# Fitting a nanobody to a Copia-like domain

The site poses a mixed chemical problem: greasy side chains on the target's helices lie beside acidic groups and exposed backbone. A binder has to cover the first without stranding the others. The target is a retrotransposon Copia-like N-terminal domain-containing protein from Aegilops tauschii subsp. strangulata.

Target sequence: ATSSSTAPANLSGQVTEKLTRTNYILWRTQVTPQLHGAGFFGYVDGSLPEPAKLIVTKDKDGKEDTSPNPLHPVWIHEEQHVLGYLLNNLSKEVLVQVTTID

Starting nanobody: QVQLQESGGGLVQAGGSLRLTCALSERSLRFLSLGWFRQPPGKEREFVASLGWLGLSTHYTDSVKGRFTISRDNAENTLYLQMNSLKTEDTAVYYCAAGRRLSSTSEENYDYWGQGTQVTVSS

Computed backbone of the complex, before any changes:
Amino acid sequence: ATSSSTAPANLSGQVTEKLTRTNYILWRTQVTPQLHGAGFFGYVDGSLPEPAKLIVTKDKDGKEDTSPNPLHPVWIHEEQHVLGYLLNNLSKEVLVQVTTID
Amino acid sequence: QVQLQESGGGLVQAGGSLRLTCALSERSLRFLSLGWFRQPPGKEREFVASLGWLGLSTHYTDSVKGRFTISRDNAENTLYLQMNSLKTEDTAVYYCAAGRRLSSTSEENYDYWGQGTQVTVSS
Repeated sequence: ATSSSTAPANLSGQVTEKLTRTNYILWRTQVTPQLHGAGFFGYVDGSLPEPAKLIVTKDKDGKEDTSPNPLHPVWIHEEQHVLGYLLNNLSKEVLVQVTTID
Repeated sequence: QVQLQESGGGLVQAGGSLRLTCALSERSLRFLSLGWFRQPPGKEREFVASLGWLGLSTHYTDSVKGRFTISRDNAENTLYLQMNSLKTEDTAVYYCAAGRRLSSTSEENYDYWGQGTQVTVSS
């Protein structure tokens, strides 16, 4: 092992029990500080809202133009990272229920 | 397919209380982001309250904070909006909604909507 960390976001901690039908309070108590500590809780509580996909600007003549918003794919990538973390901390029983919601 | 049906609306005097109920056809409420929206007469539909994915967050629009409470009952597959200290400004058609984002206050992120229930607050 090297002497330095190479991990980007620090959303890698495991809960003592994965989420089941009976342990939500314990589970939430463990995942919430990890999300806050990584600075990612805003994706869960909506305080880091999804940015627009396009930027609308006007030139000097007032003509509108649109271009891709570079913040949007970054937001999606980080939100998906949070989702992956949460899914990895679900029991098989619960995970099956998530995958059957259409 | 998720189908939603609101109930519990009606006429109530200002200062009163009302609890709206939203029945969902899917049994996995905690795996959806859930929300209540309302459309006052002659106005656009607006956000009221939301309950994030897995119940990890709640949001309320400022005008209802301290008066309204969003909650869920996974066993009954039901979303609730408890409305206390009602004001005439709360008169609206109320809609429940569900979506797959972790959390959102924007109606565009909700994929499934109920038919709405009328709440009328008289002075």

All structures and outcomes here are computed, and none comes from an experiment. Numbering is sequential along each chain. Mutations are always in the binder, whose binding loops are CDR1, CDR2 and CDR3. Each round is compared with the incumbent, the best design so far, and only favorable rounds are carried forward.

## The acidic edge and CDR1

Round 1. What follows from Ser57 to Asp and Tyr112 to Ile? Ser57, in CDR2, hydrogen-bonds to the target's Val44 backbone and rests against Asp45. Tyr112, in CDR3, bonds to the backbone of target Asp102.

Result: The pair is computed to be unfavorable, and no reliable pose emerges. A carboxylate beside target Asp45 may be repelled, and isoleucine lacks tyrosine's hydroxyl.

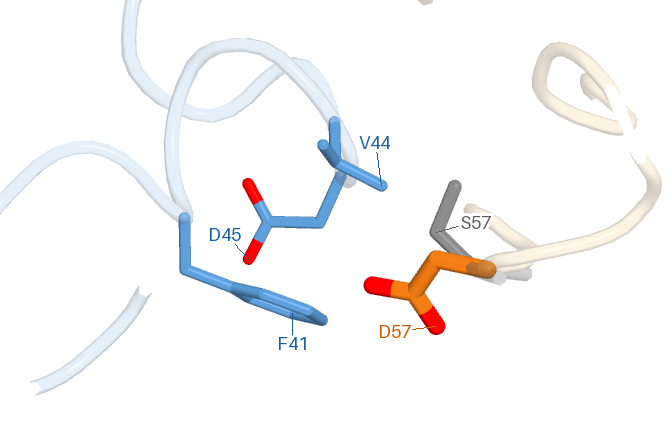
Ser57 to Asp, with the old side chain gray, the new one orange, and target Phe41, Val44 and Asp45 blue. Throughout, dashed lines are the polar contacts of just the one model drawn; only those that persist from model to model count as bonds in the text.

Round 2. How do Leu32 to Tyr and Asn109 to Ser fare? Leu32, in CDR1, lies against target Ile101, while Asn109, in CDR3, grazes target Glu50.

Result: This design is computed to be favorable and becomes the incumbent. Ser109 hydrogen-bonds to Glu50, perhaps because its short side chain places a donor well. Tyr32 has no steady partner, but binder Arg27 now meets target Thr100.

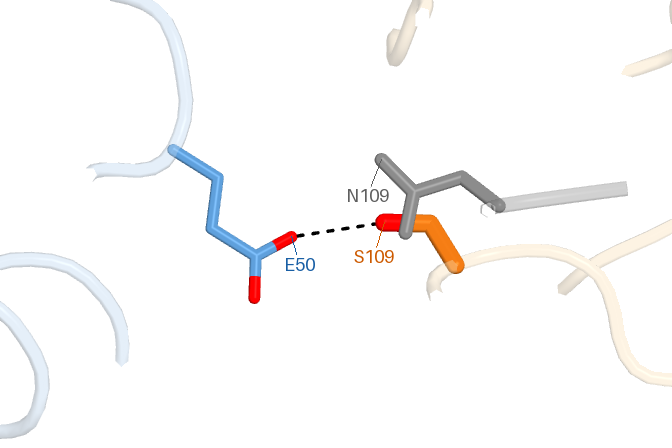
Asn109 to Ser beside target Glu50.

Round 3. What of Arg30 to Lys, Ser57 to Gln and Arg100 to His? Arg30 hydrogen-bonds to target Gln97, Ser57 holds the Val44 backbone, and Arg100 brushes target Glu79 and Ile101.

Result: Together they are computed to be strongly unfavorable, with no dependable pose. Glutamine may be too long for serine's backbone bond, though the other mutations could contribute.

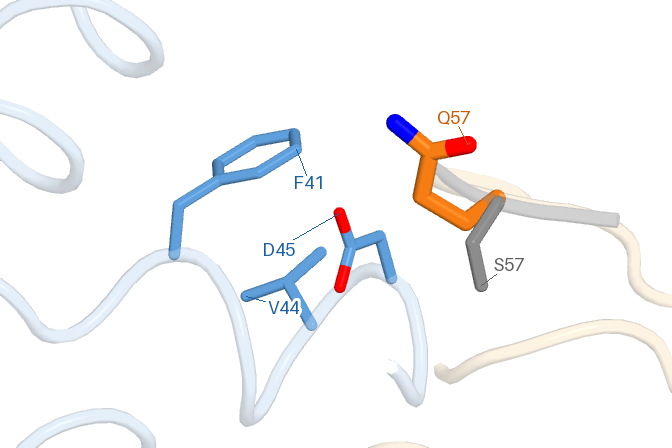
Ser57 to Gln near target Phe41, Val44 and Asp45.

Round 4. What happens with Arg30 to Thr, Leu54 to Phe and Ser109 to Gly? Arg30 and Ser109 bond to target Gln97 and Glu50, respectively. Leu54 sits against target Leu19 and Trp27, its backbone bonded to Tyr24.

Result: The outcome is computed to be strongly unfavorable, and the pose is uncertain. Glycine cannot make serine's side-chain bond, and phenylalanine may crowd its neighbors.

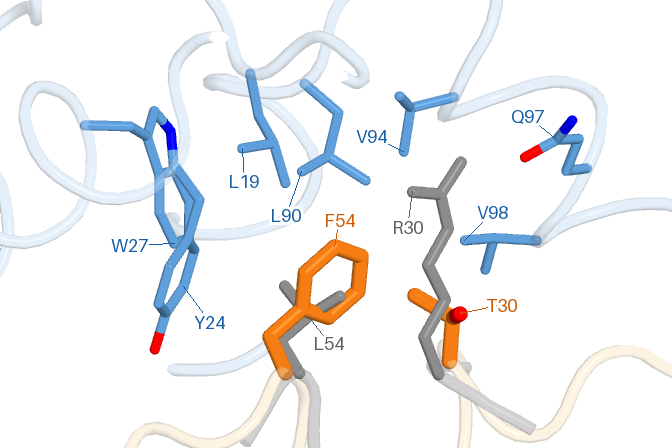
Leu54 to Phe and Arg30 to Thr, with target Leu19, Tyr24, Trp27 and Gln97.

Round 5. How does the binder take Arg27 to Ser, Arg100 to Asn and Arg101 to Tyr? Arg27 bonds to the backbone of target Thr100 and Ile101, and Arg100 makes only glancing contact. Arg101 forms a salt bridge with target Glu50 and leans on Trp75.

Result: The set is computed to be unfavorable. The pose shifts, taking Tyr101 to target Leu19, Tyr24 and Val94, while Ser27 and Asn100 touch little. Removing so much positive charge may unsettle the binder near this acidic edge.

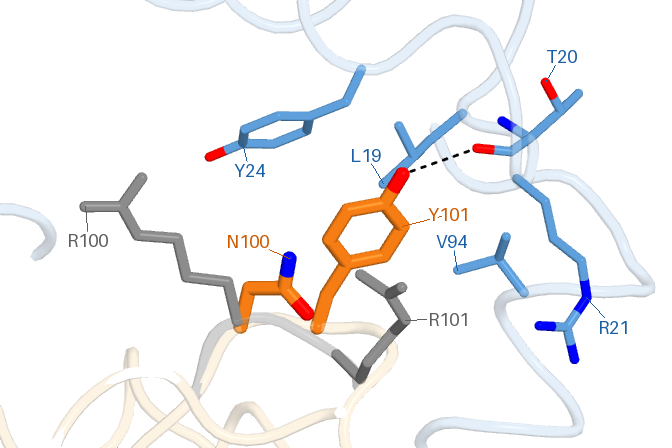
Arg101 to Tyr and Arg100 to Asn, the old binder overlaid on the new pose, with target Leu19, Tyr24 and Val94.

Round 6. What do Ser57 to Tyr and Arg101 to Gln do? The old residues hold the target's Val44 backbone and Glu50, respectively.

Result: They are computed to be strongly unfavorable, leaving no trustworthy pose. The ring may not fit in serine's place, and glutamine cannot form a salt bridge.

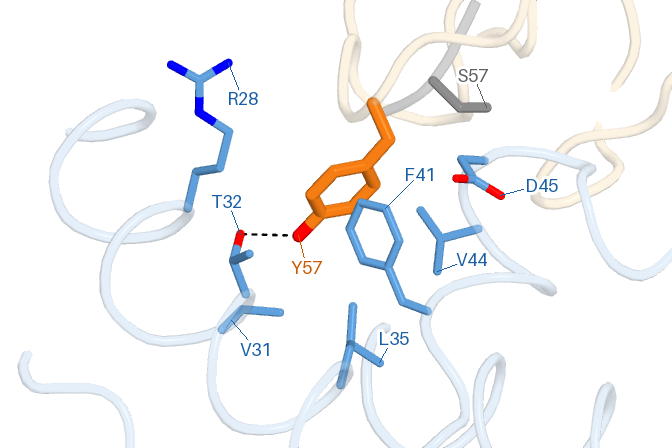
Ser57 to Tyr among target Arg28, Phe41, Val44 and Asp45.

## The hydrophobic patch and its rim

Round 7. What comes of Leu34 to Asn and Trp53 to Phe? Leu34 has no steady target contact. Trp53, in CDR2, covers target Leu83, Leu86, Leu87 and Val98.

Result: The pair is computed to be favorable and is carried forward. Phe53 keeps all those partners but Leu87, and binder Leu102 now reaches Leu83. The smaller ring may let the loops settle closer, although Asn34, still without a partner, could act indirectly.

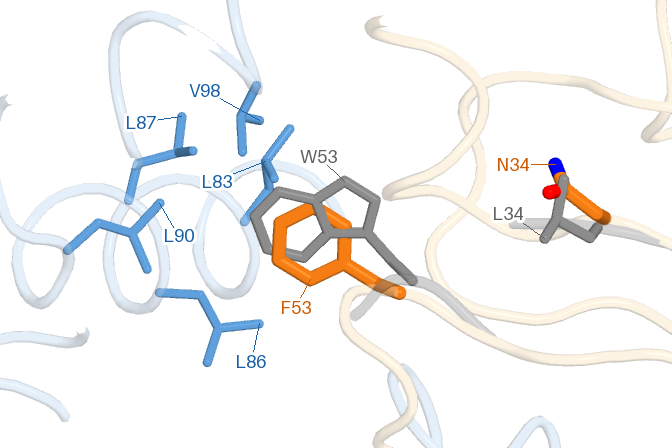
Trp53 to Phe and Leu34 to Asn, with target Leu83, Leu86, Leu87 and Val98.

Round 8. How do Arg30 to Ser, Gly99 to Ser and Leu102 to Ile perform? Arg30 bonds to target Gln97, and Gly99 has no steady partner. Leu102, in CDR3, nestles among target Tyr43, Val44, Glu79, Val82 and Leu83, its backbone bonded to Glu79.

Result: Computed to be favorable, this design is the new incumbent. Ile102 trades Tyr43 for Leu86. Neither new serine holds the target, but binder Ser28 now touches target Val98 and Tyr32 bonds to its backbone. Isoleucine's shape and a reseated CDR1 may both help.

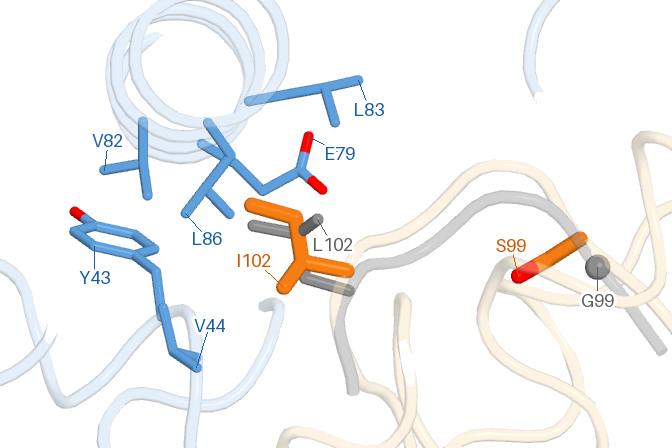
Leu102 to Ile and Gly99 to Ser, with target Val44, Glu79, Val82, Leu83 and Leu86.

Round 9. What about Arg101 to Phe, Ser103 to His and Glu108 to Met, all in CDR3? Arg101 pairs with target Glu50, Ser103 skims target residues 43 to 46, and Glu108 bonds to the target's Lys53 backbone.

Result: The set is computed to be about neutral, so the incumbent stays. Phe101 lies on target Trp75, Ile76 and Glu79, His103 bonds to the Val44 and Gly46 backbone, and Met108 covers Glu50 to Ala52. These gains plausibly offset the lost salt bridge and the lost bonds from binder positions 57 and 108.

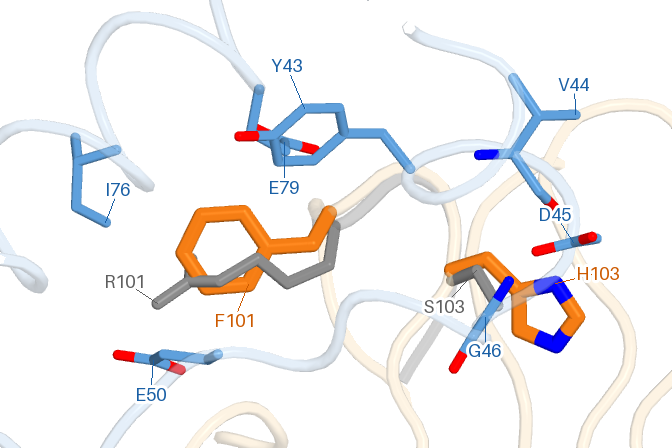
Arg101 to Phe and Ser103 to His, with target Val44, Gly46, Glu50, Ile76 and Glu79.

Round 10. What results from Phe31 to Ile and Ser109 to Ala? Phe31, in CDR1, covers target Gln97 and Val98, and Ser109 bonds to Glu50.

Result: Here the change is computed to be unfavorable. Ile31 retains only Val98, Ala109 cannot bond to Glu50, and binder Tyr32 loses its backbone bond. Less coverage and fewer polar links probably add up.

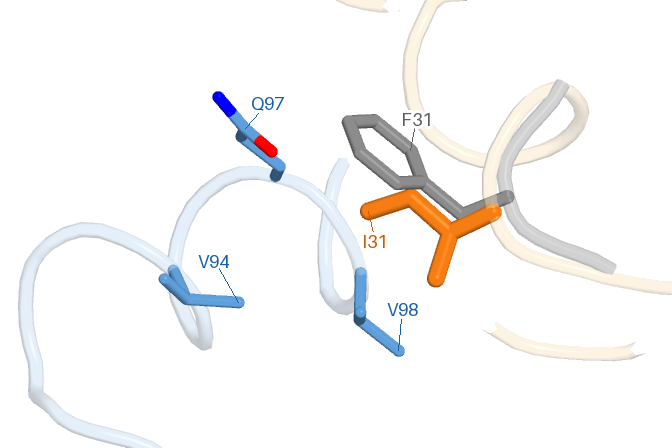
Phe31 to Ile beside target Val94, Gln97 and Val98.

Round 11. How do Tyr32 to Leu, Ile102 to Leu and Ser109 to Asn, all starting residues, fare now? Tyr32 touches target Leu83 and Val98, Ile102 sits between Val44 and Leu86, and Ser109 holds Glu50.

Result: The reversal is computed to be strongly unfavorable. Leu32 returns to target Ile101, Leu102 misses Val44, Leu83 and Leu86, and Asn109 releases Glu50. The earlier mutations appear to matter collectively.

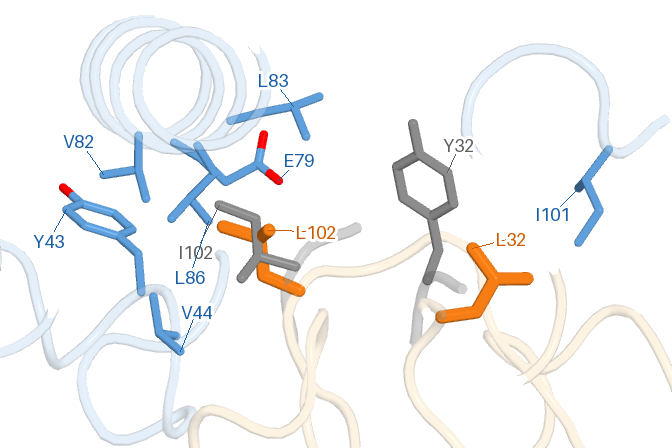
Ile102 to Leu and Tyr32 to Leu, with target Val44, Leu83, Leu86 and Ile101.

## Along the target's backbone

Round 12. What is the effect of Ser28 to Ala and Ser57 to Gly? Ser28 touches target Val98 and bonds to the Thr100 backbone, while Ser57 bonds to that of Val44.

Result: The pair is computed to be unfavorable. Both bonds vanish, and binder Phe31 leaves target Gln97 and Val98. The hydroxyls may help position their loops.

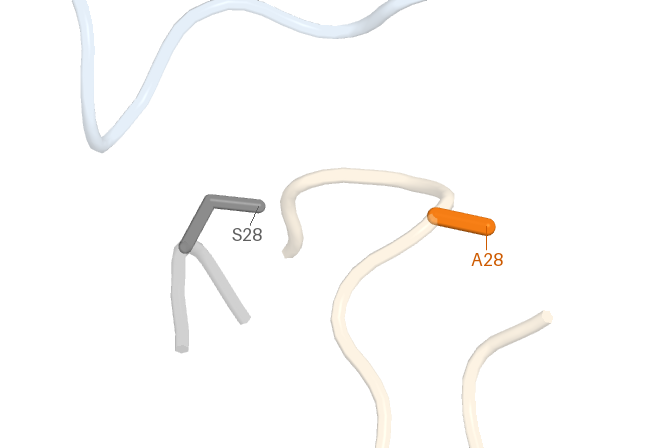
Ser28 to Ala, the old binder overlaid on the new pose, with no target residue near enough to draw.

Round 13. What follows Ser57 to Pro and Ser109 to Phe? These serines bond to the target's Val44 backbone and Glu50.

Result: The design is computed to be strongly unfavorable and has no credible pose. Neither new side chain can donate a hydrogen bond, and proline may distort CDR2.

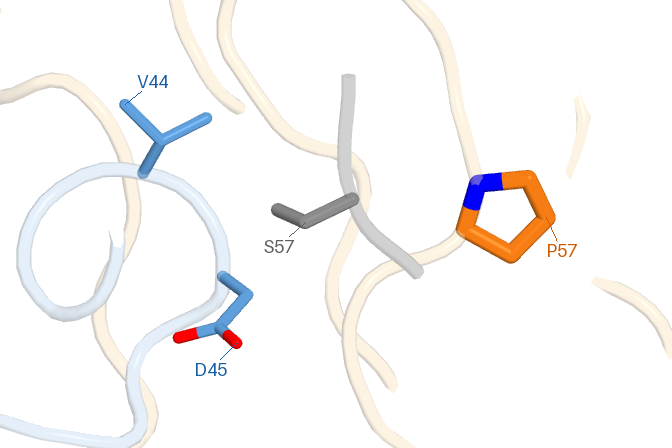
Ser57 to Pro, the variant overlaid on the earlier pose, with target Val44 and Asp45.

## The pocket and neighboring loops

Round 14. What do Phe31 to Leu and Ile102 to Lys bring? Phe31 covers target Gln97 and Val98. Ile102 occupies the pocket of target Val44, Val82, Leu83 and Leu86, beside Glu79.

Result: They are computed to be strongly unfavorable, and the pose moves. Leu31 keeps its partners and adds Val94. Lys102 forms a salt bridge with Glu79 but abandons the pocket, and binder Arg101 loses Glu50. The new ion pair seems a poor exchange for buried hydrocarbon.

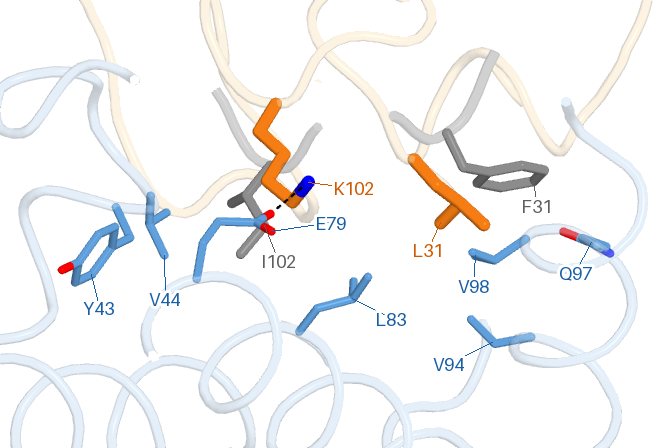
Ile102 to Lys and Phe31 to Leu, with target Val44, Glu79, Leu83, Gln97 and Val98.

Round 15. How do Ser28 to Asn, Phe53 to Gly and Leu56 to Ile turn out? Ser28 meets target Val98 and Thr100, and Phe53 covers Leu83, Leu86 and Val98. Leu56 touches target Trp27, Arg28, Val44 and Leu86.

Result: This combination is computed to be strongly unfavorable. Asn28 keeps similar partners, Ile56 leaves Trp27 and Leu86 while gaining Phe41, and Gly53 holds nothing. Uncovering the hydrophobic patch is a likely cost.

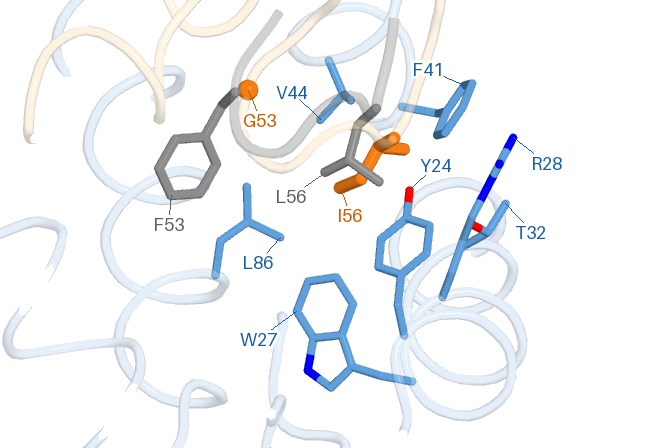
Leu56 to Ile and Phe53 to Gly, with target Trp27, Phe41, Val44 and Leu86.

Round 16. What of Tyr32 to Met, Phe53 to Val and Ser57 to His? Both rings lie on target Leu83 and Val98, and Ser57 bonds to the Val44 backbone.

Result: The set is computed to be strongly unfavorable. Met32 loses steady contact, Val53 only grazes target Leu86, and His57 touches Val44 and Asp45 without the bond. Valine is probably too short to span the patch.

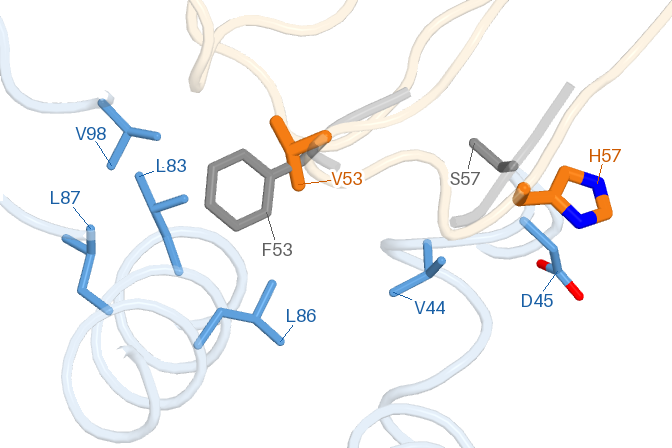
Ser57 to His and Phe53 to Val, with target Val44, Asp45, Leu83, Leu86 and Val98.

Round 17. What happens with Gly55 to Asp and Ile102 to Ala? Gly55's backbone bonds to target Tyr24. Ile102 fills the pocket, its backbone bonded to Glu79.

Result: The outcome is computed to be strongly unfavorable. Both backbone bonds survive, but Ala102 leaves the pocket empty, and binder Tyr32 loses Leu83 and its Val98 bond. The cavity is a plausible cause, though Asp55 may also strain its loop.

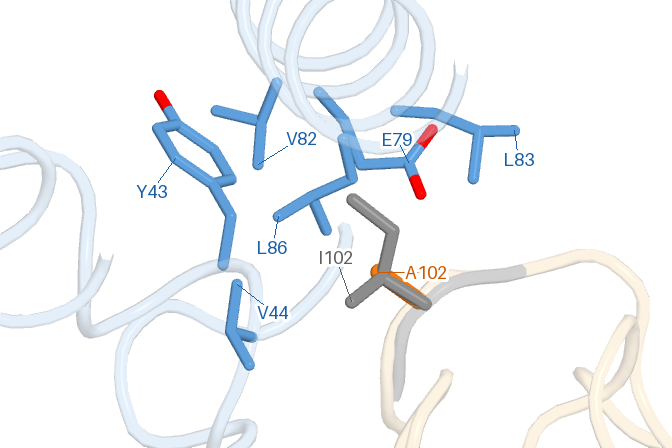
Ile102 to Ala, with target Val44, Glu79, Val82, Leu83 and Leu86.

Round 18. How do Phe53 to Tyr and His59 to Val compare? Phe53 covers target Leu83, Leu86 and Val98, and His59 bonds to the target's Asp45 backbone.

Result: The pair is computed to be strongly unfavorable. Tyr53 loses Val98, Val59 cannot make histidine's bond, and binder Tyr32 slips off Leu83 and Val98. The added hydroxyl may suit this greasy surface poorly.

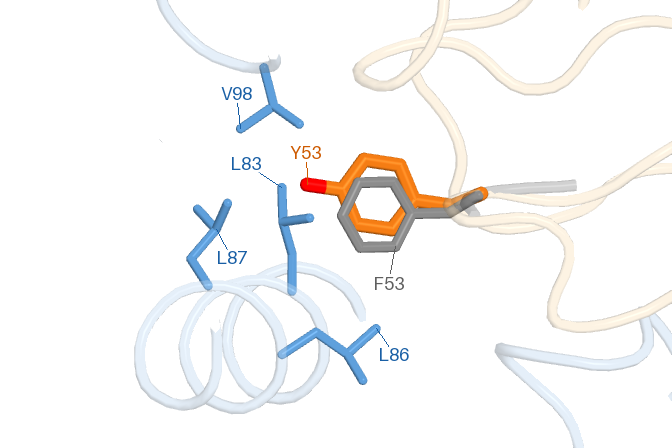
Phe53 to Tyr against target Leu83, Leu86, Leu87 and Val98.

## What the target wants

The best design is the incumbent from round 8, carrying the mutations of rounds 2, 7 and 8. It is computed to be far more favorable than the start, with a confidently predicted interface.

Final nanobody: QVQLQESGGGLVQAGGSLRLTCALSERSLSFYSNGWFRQPPGKEREFVASLGFLGLSTHYTDSVKGRFTISRDNAENTLYLQMNSLKTEDTAVYYCAASRRISSTSEESYDYWGQGTQVTVSS

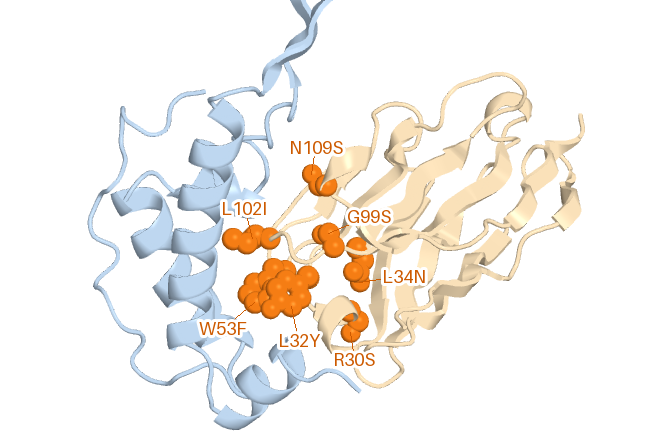
The final complex, with the target pale blue, the binder pale orange, and side chains that differ from the start as orange spheres.

Because mutations came in groups, each residue's share is inferred. The predictions favor a snug hydrophobic center. Binder Phe53 covers target Leu83, Leu86 and Val98, Ile102 fills the adjoining pocket, and Leu56 reaches target Trp27 and Val44. The rings of binder Phe31 and Tyr32 close over target Val98.

Around that center, they favor small hydrogen-bond donors: binder Ser28 and Ser57 for the target's backbone, and Ser109 for Glu50. Binder His59 adds a backbone bond. Arg101 pairs with target Glu50, although phenylalanine there is tolerated alongside other new CDR3 contacts.

The predictions argue against a small or hydroxyl-bearing side chain at binder position 53, a tiny or charged one at 102, and replacing Ser57 or Ser109.